The target is tetracycline repressor protein class D from Nitrincola nitratireducens.

Target sequence: MMSNQKQHYHHGDLYKSLLDAATKLLREGGVEALSMRKLADRVGVSRMAPYHHFKDKNDLLCAIAEQGFRLQEGCLSECEVLPTAAALKTYVLTYIRFSQEHAETYDLMFGRDIWKTGVPTESLKQVSKVTFKRWLDWIERLQRERVLSADDSA

Starting minibinder: MSARRLSVRVWREGDEWVAQRRGGRPLRRRDRETAELAAYLDVLEARGRNPSGAYSEEANRHDAVAAYVLASYLELRERQR

Every structure and binding outcome described here is a computational prediction, not a measurement.

## Variant 1

L44→W, Y68→L and L70→Y alter binder residues that rest against target I96, I139 and V92, respectively. In this variant, the interaction is predicted to be much weaker, and no reliable pose emerges. The larger rings may crowd the interface, or the leucine may leave a gap. The starting sequence remains the working design.

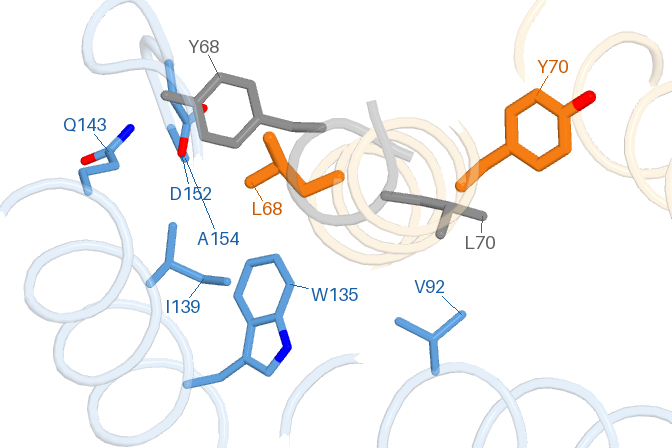
Y68→L and L70→Y near target V92, W135 and I139, with old side chains in gray, new ones in orange and target residues in blue. Here and below, any dashes link polar atoms that lie close in one sampled model; the text goes by what most predictions agree on, which may be fewer bonds.

## Variant 2

Binder E58, in helix 2, only grazes target F110. Introduce E58→L and what you get is a predicted decline in binding. The placement of the binder becomes uncertain, which so light a contact does not explain. E58 stays.

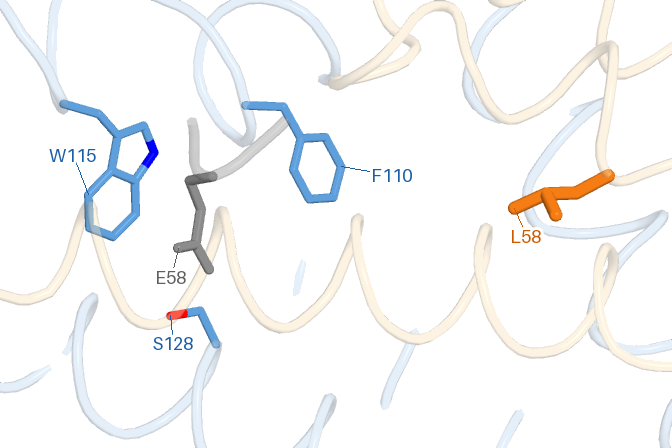
E58→L, overlaid on the earlier pose, with target F110, W115 and S128.

## Variant 3

H62→Y changes a helix 2 residue lying against target F110 and F132. The computed binding call is a large gain. Tyrosine keeps both partners, adds target Y95, T131 and W135, and hydrogen-bonds to the backbone of S128 and F132. Its longer side chain probably fills this aromatic pocket better while bringing a hydroxyl within reach of the backbone. This becomes the working design.

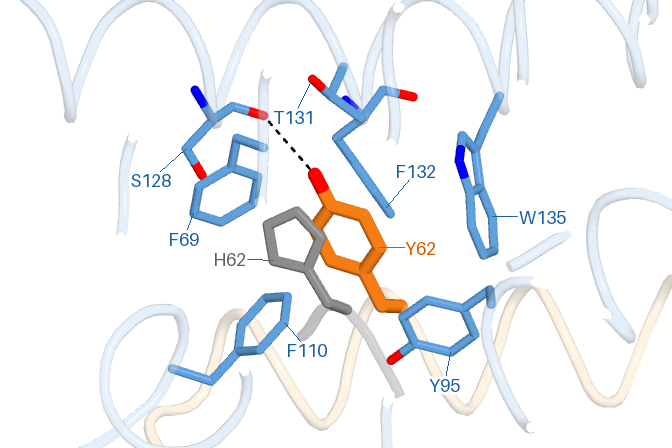
H62→Y among target Y95, F110, S128, T131, F132 and W135.

## Variant 4

This variant combines L37→M, A54→E and D63→F. Binder L37 touches target K89 and L93, A54 makes a backbone hydrogen bond with target R112, and D63 hydrogen-bonds to target Y95. The modelled interaction is greatly weakened.

The binder shifts, with M37 on target V92 and L93, E54 skimming G111 and R112, and F63 on Y106. The lost hydrogen bonds may matter, as may the loss of binder L44's contact with target I96. None of the substitutions is kept.

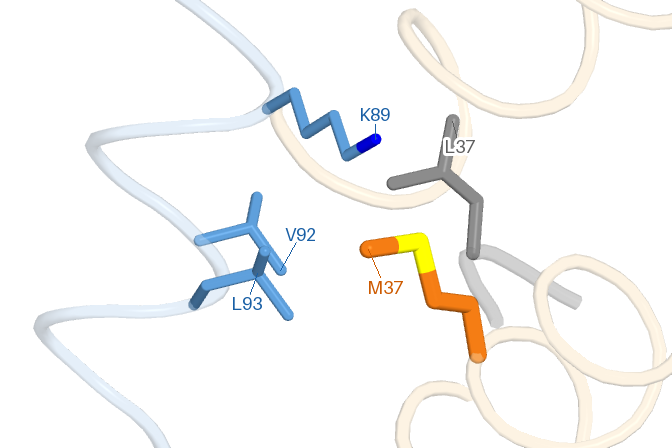
L37→M beside target K89, V92 and L93.

## Variant 5

Binder Y40, in helix 1, covers target L93 and I96 and hydrogen-bonds to R97. Introduce Y40→K and predicted binding falls steeply. Lysine retains only I96, and the salt bridge from binder E36 to target R97 disappears. A flexible, charged chain is probably a poor replacement for a ring that both covers nonpolar surface and makes a hydrogen bond. Y40 stays.

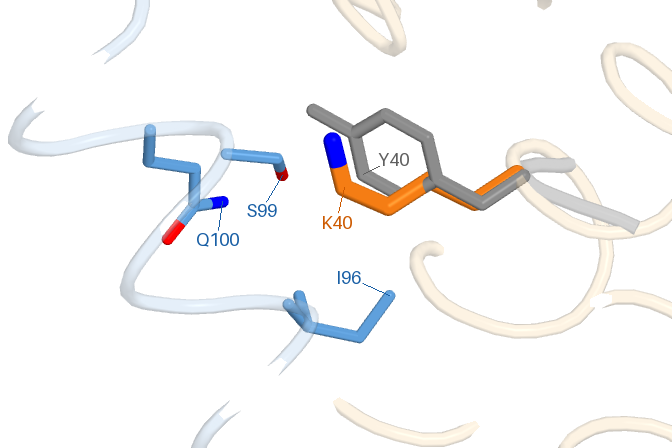
Y40→K with target I96, S99 and Q100, the old binder overlaid on the new pose.

## Variant 6

E58→T, R61→K and L70→F all fall in helix 2, where E58 contacts target F110, R61 contacts F132, and L70 contacts V92 and L93. The predicted binding call is a gain.

Binder F70 spans target Y91, V92, Y95 and I96, while K61 keeps F132 and T58 only brushes F110. The binder shifts, giving up salt bridges to target K89 and R97 as its N-terminus gains hydrogen bonds to D107 and Q100. The ring's broader packing is a plausible cause, though its effect is not isolated. All three substitutions enter the working design.

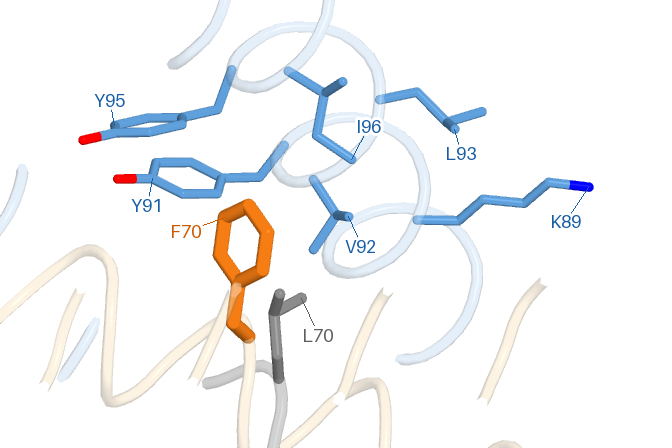
L70→F among target Y91, V92, L93, Y95 and I96.

## Variant 7

K61→I, F70→G and Y73→H replace the binder's contacts with target F132, the patch around V92, and L88, K89 and V92, respectively. Here the interaction is predicted to weaken sharply, with no dependable pose. Glycine removes a ring and tends to destabilize helices, but the other changes may contribute. The working design stands.

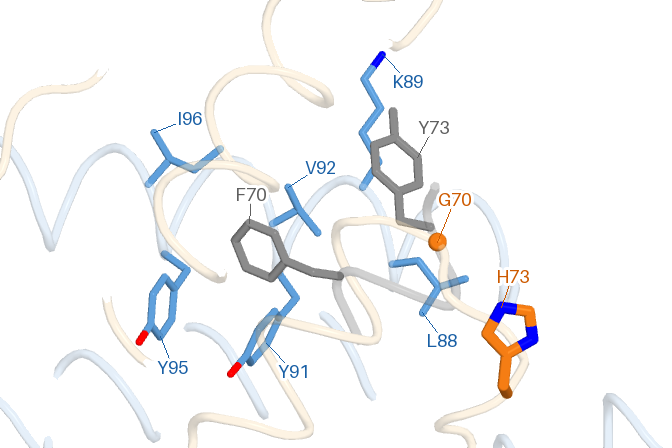
F70→G and Y73→H, overlaid on the earlier pose, with target L88, K89, Y91, V92, Y95 and I96.

## Variant 8

Binder A54, in the loop before helix 2, now has no consistent target contact. Make A54→E and you get a decline in modelled binding. The glutamate only skims target R112 and K116, forming no salt bridge, and binder R5 and Y68 lose contacts with target Q100 and Q143. Nearby opposite charges apparently do not ensure a useful pairing. A54 stays.

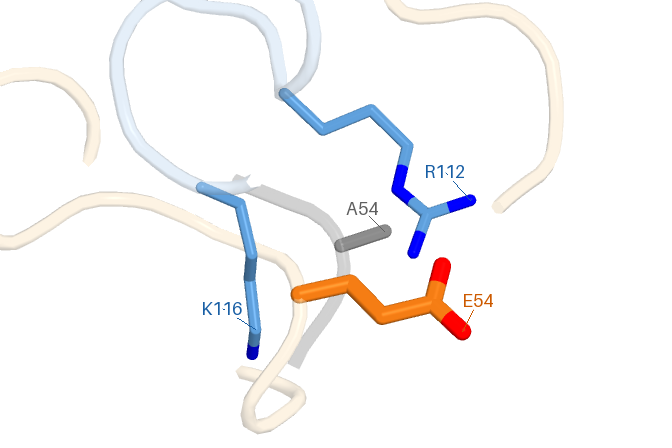
A54→E near target R112 and K116.

## Variant 9

L37→M and Y40→K come together in helix 1, where L37 grazes target V92, and Y40 lies on I96 and hydrogen-bonds to Q100. The computed call is a large loss. Binder M37 settles on V92, but K40 lacks the bond to Q100, and two N-terminal hydrogen bonds also go. Since Y40→K alone was costly earlier, it is the likelier cause. Neither is kept.

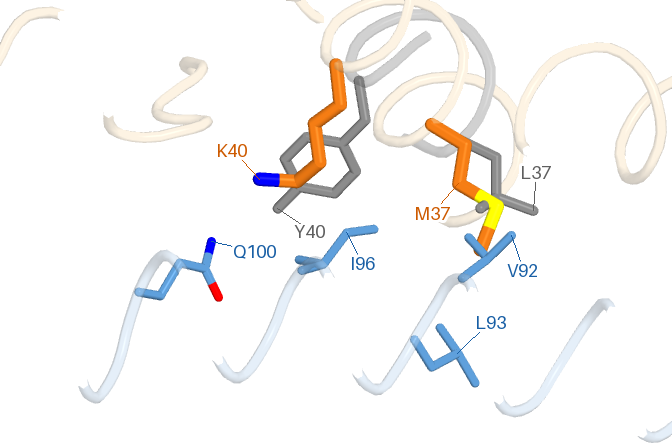
Y40→K and L37→M with target V92, L93, I96 and Q100.

## Variant 10

The substitutions are D63→F and S72→R. Binder D63 now has only a marginal contact with target Y95, while S72 touches L88 and hydrogen-bonds to R146. In this variant, the predicted interaction is strengthened.

Binder F63 lies against target F110, and R72 against L88 and R146, despite the neighboring positive charges. Trading an underused carboxylate for aromatic packing could explain the gain, although R72 may share the credit. D63→F also appeared in variant 4, so its setting probably matters. Both join the working design.

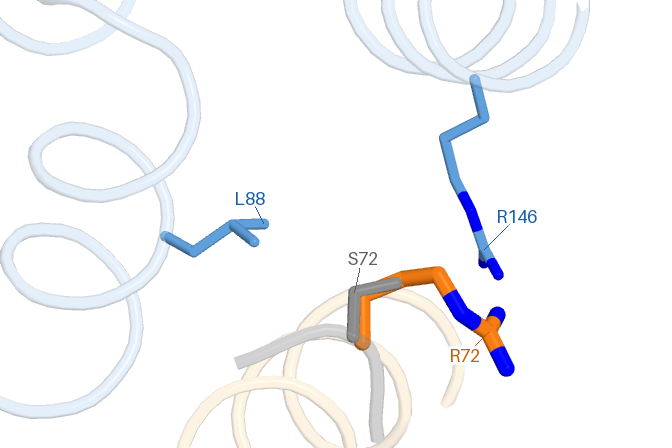
S72→R beside target L88 and R146.

## Variant 11

Binder A66 sits against target Y91 and Y95, and Y73 against L88, K89 and V92. Introduce A66→R with Y73→V and the result is a steep predicted decline, with the pose unresolved. Arginine may be too large for alanine's space, and valine too short to replace the ring. Both are dropped.

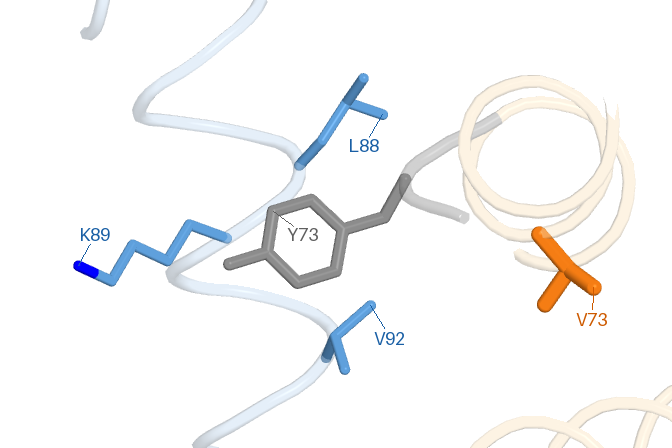
Y73→V, overlaid on the earlier pose, with target L88, K89 and V92.

## Variant 12

Y55→W changes a binder loop residue that brushes target F110 and K116. Alongside it, Y62→N replaces the ring held among target F69, F110, T131, F132 and W135. The modelled binding call is a large loss, without a trustworthy pose. Asparagine probably cannot fill the pocket or reach the same backbone partners, though W55 may also interfere. Both tyrosines stay.

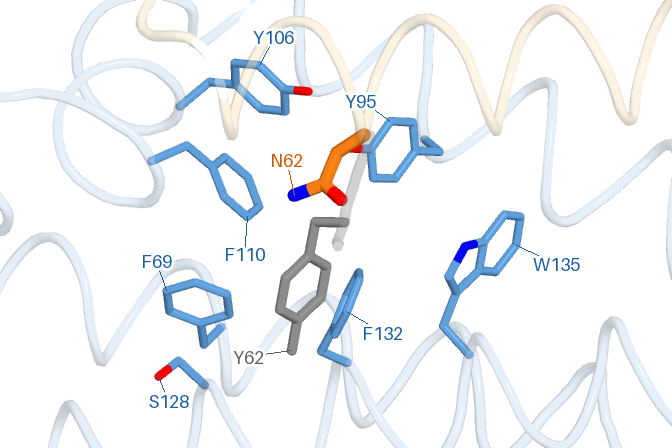
Y62→N with target F69, F110, S128, F132 and W135.

## Variant 13

Y62→G, F70→I and Y73→D remove the binder rings facing target F132, Y95 and L88, respectively. The interaction is predicted to be far weaker, and the binder finds no convincing placement. Losing so much nonpolar surface is a likely reason, though the cost cannot be divided among the sites. The working design is unchanged.

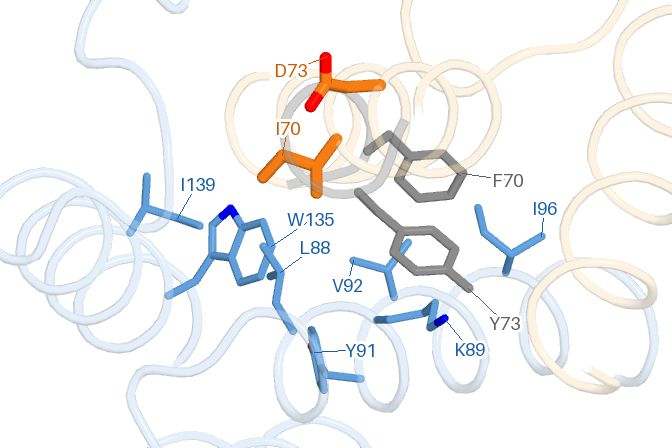
F70→I and Y73→D with target L88, K89, Y91, V92 and I96.

## Variant 14

Binder M1 lightly touches target R112, and F63 rests on F110. Introduce M1→D with F63→I and expected binding drops sharply. D1 makes no steady contact, while I63 still reaches F110. The pose shifts, however, and binder Y62 loses its hydrogen bonds to the target backbone. Branched isoleucine may seat its neighbor less well, though D1 could contribute. Neither is retained.

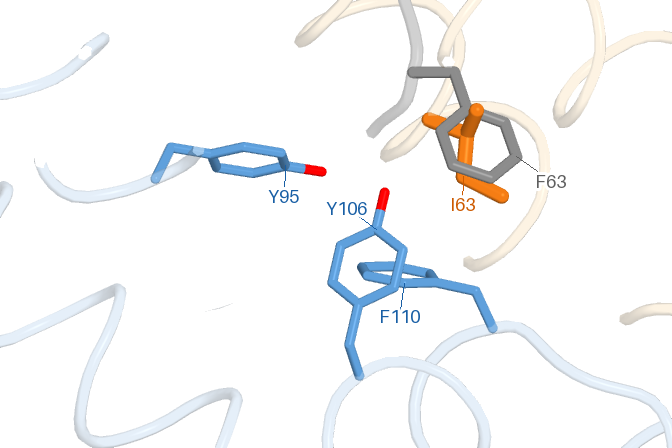
F63→I near target Y95, Y106 and F110.

## Variant 15

F63→W and R72→F alter the binder residues contacting target F110 and the L88 and R146 pair, respectively. The predicted call is a large loss. Binder W63 keeps F110 and adds a hydrogen bond to target Y106, while binder A3 loses Y106. F72 keeps L88 but leaves R146, removing the like-charge pairing. These modest changes do not explain the size of the loss. Both are dropped.

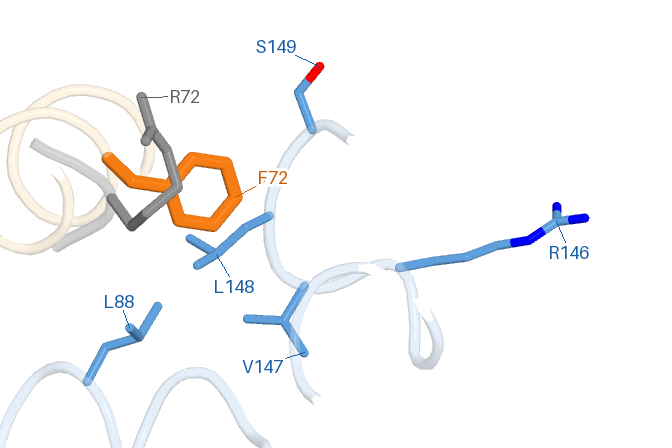
R72→F near target L88 and R146.

## Variant 16

S56→D, Y62→E and Y73→L change binder residues that touch target W115, the pocket around F132, and the patch around L88, respectively. The modelled interaction is greatly weakened, and no reliable pose is found. Burying a carboxylate in the aromatic pocket would probably be costly, although the other substitutions may add to the damage. None is kept.

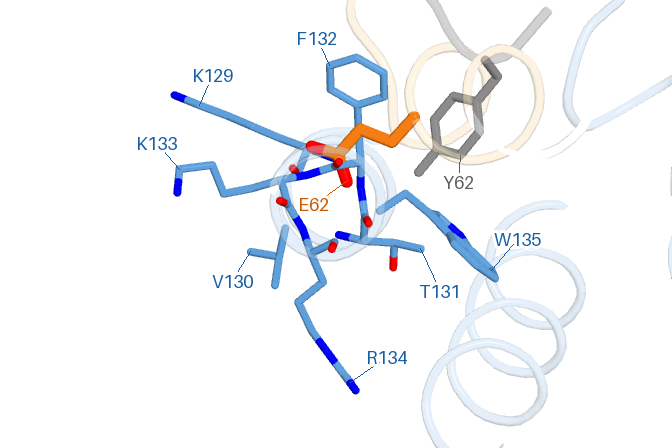
Y62→E, overlaid on the earlier pose, with target T131, F132 and W135.

## The final design

The best design overall is variant 10, carrying E58→T, R61→K, H62→Y, D63→F, L70→F and S72→R. It is predicted to bind far better than the starting design, with a confidently modelled interface.

Final sequence: MSARRLSVRVWREGDEWVAQRRGGRPLRRRDRETAELAAYLDVLEARGRNPSGAYSETANKYFAVAAYVFARYLELRERQR

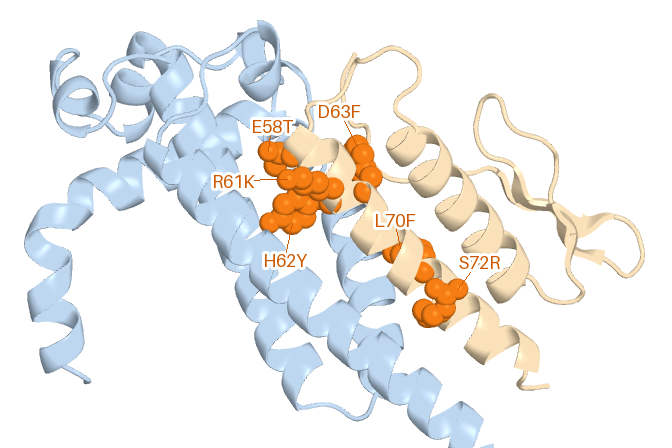
The whole final complex, with the target pale blue, the binder pale orange and side chains that differ from the start as orange spheres.

## What this target wants

The predictions favor a largely aromatic face on binder helix 2. The clearest preference is tyrosine at 62, which fills the pocket around target F110, F132 and W135 and hydrogen-bonds to the backbone. In helix 1, tyrosine at 40 covers target I96 and bonds to Q100, and fares much better than lysine.

Other preferences rest on combined substitutions and are less certain. The favored binder has phenylalanine at 63 against target F110, phenylalanine at 70 over V92 and Y95, tyrosine at 73 over L88, and a small alanine at 66 against Y91 and Y95. Arginine at 72 is tolerated beside target R146.

The predictions argue against shrinking these rings or replacing them with charged side chains, and against glutamate at binder position 54 or leucine at 58. Extra bulk is no general answer either, since every variant that introduces tryptophan fares much worse.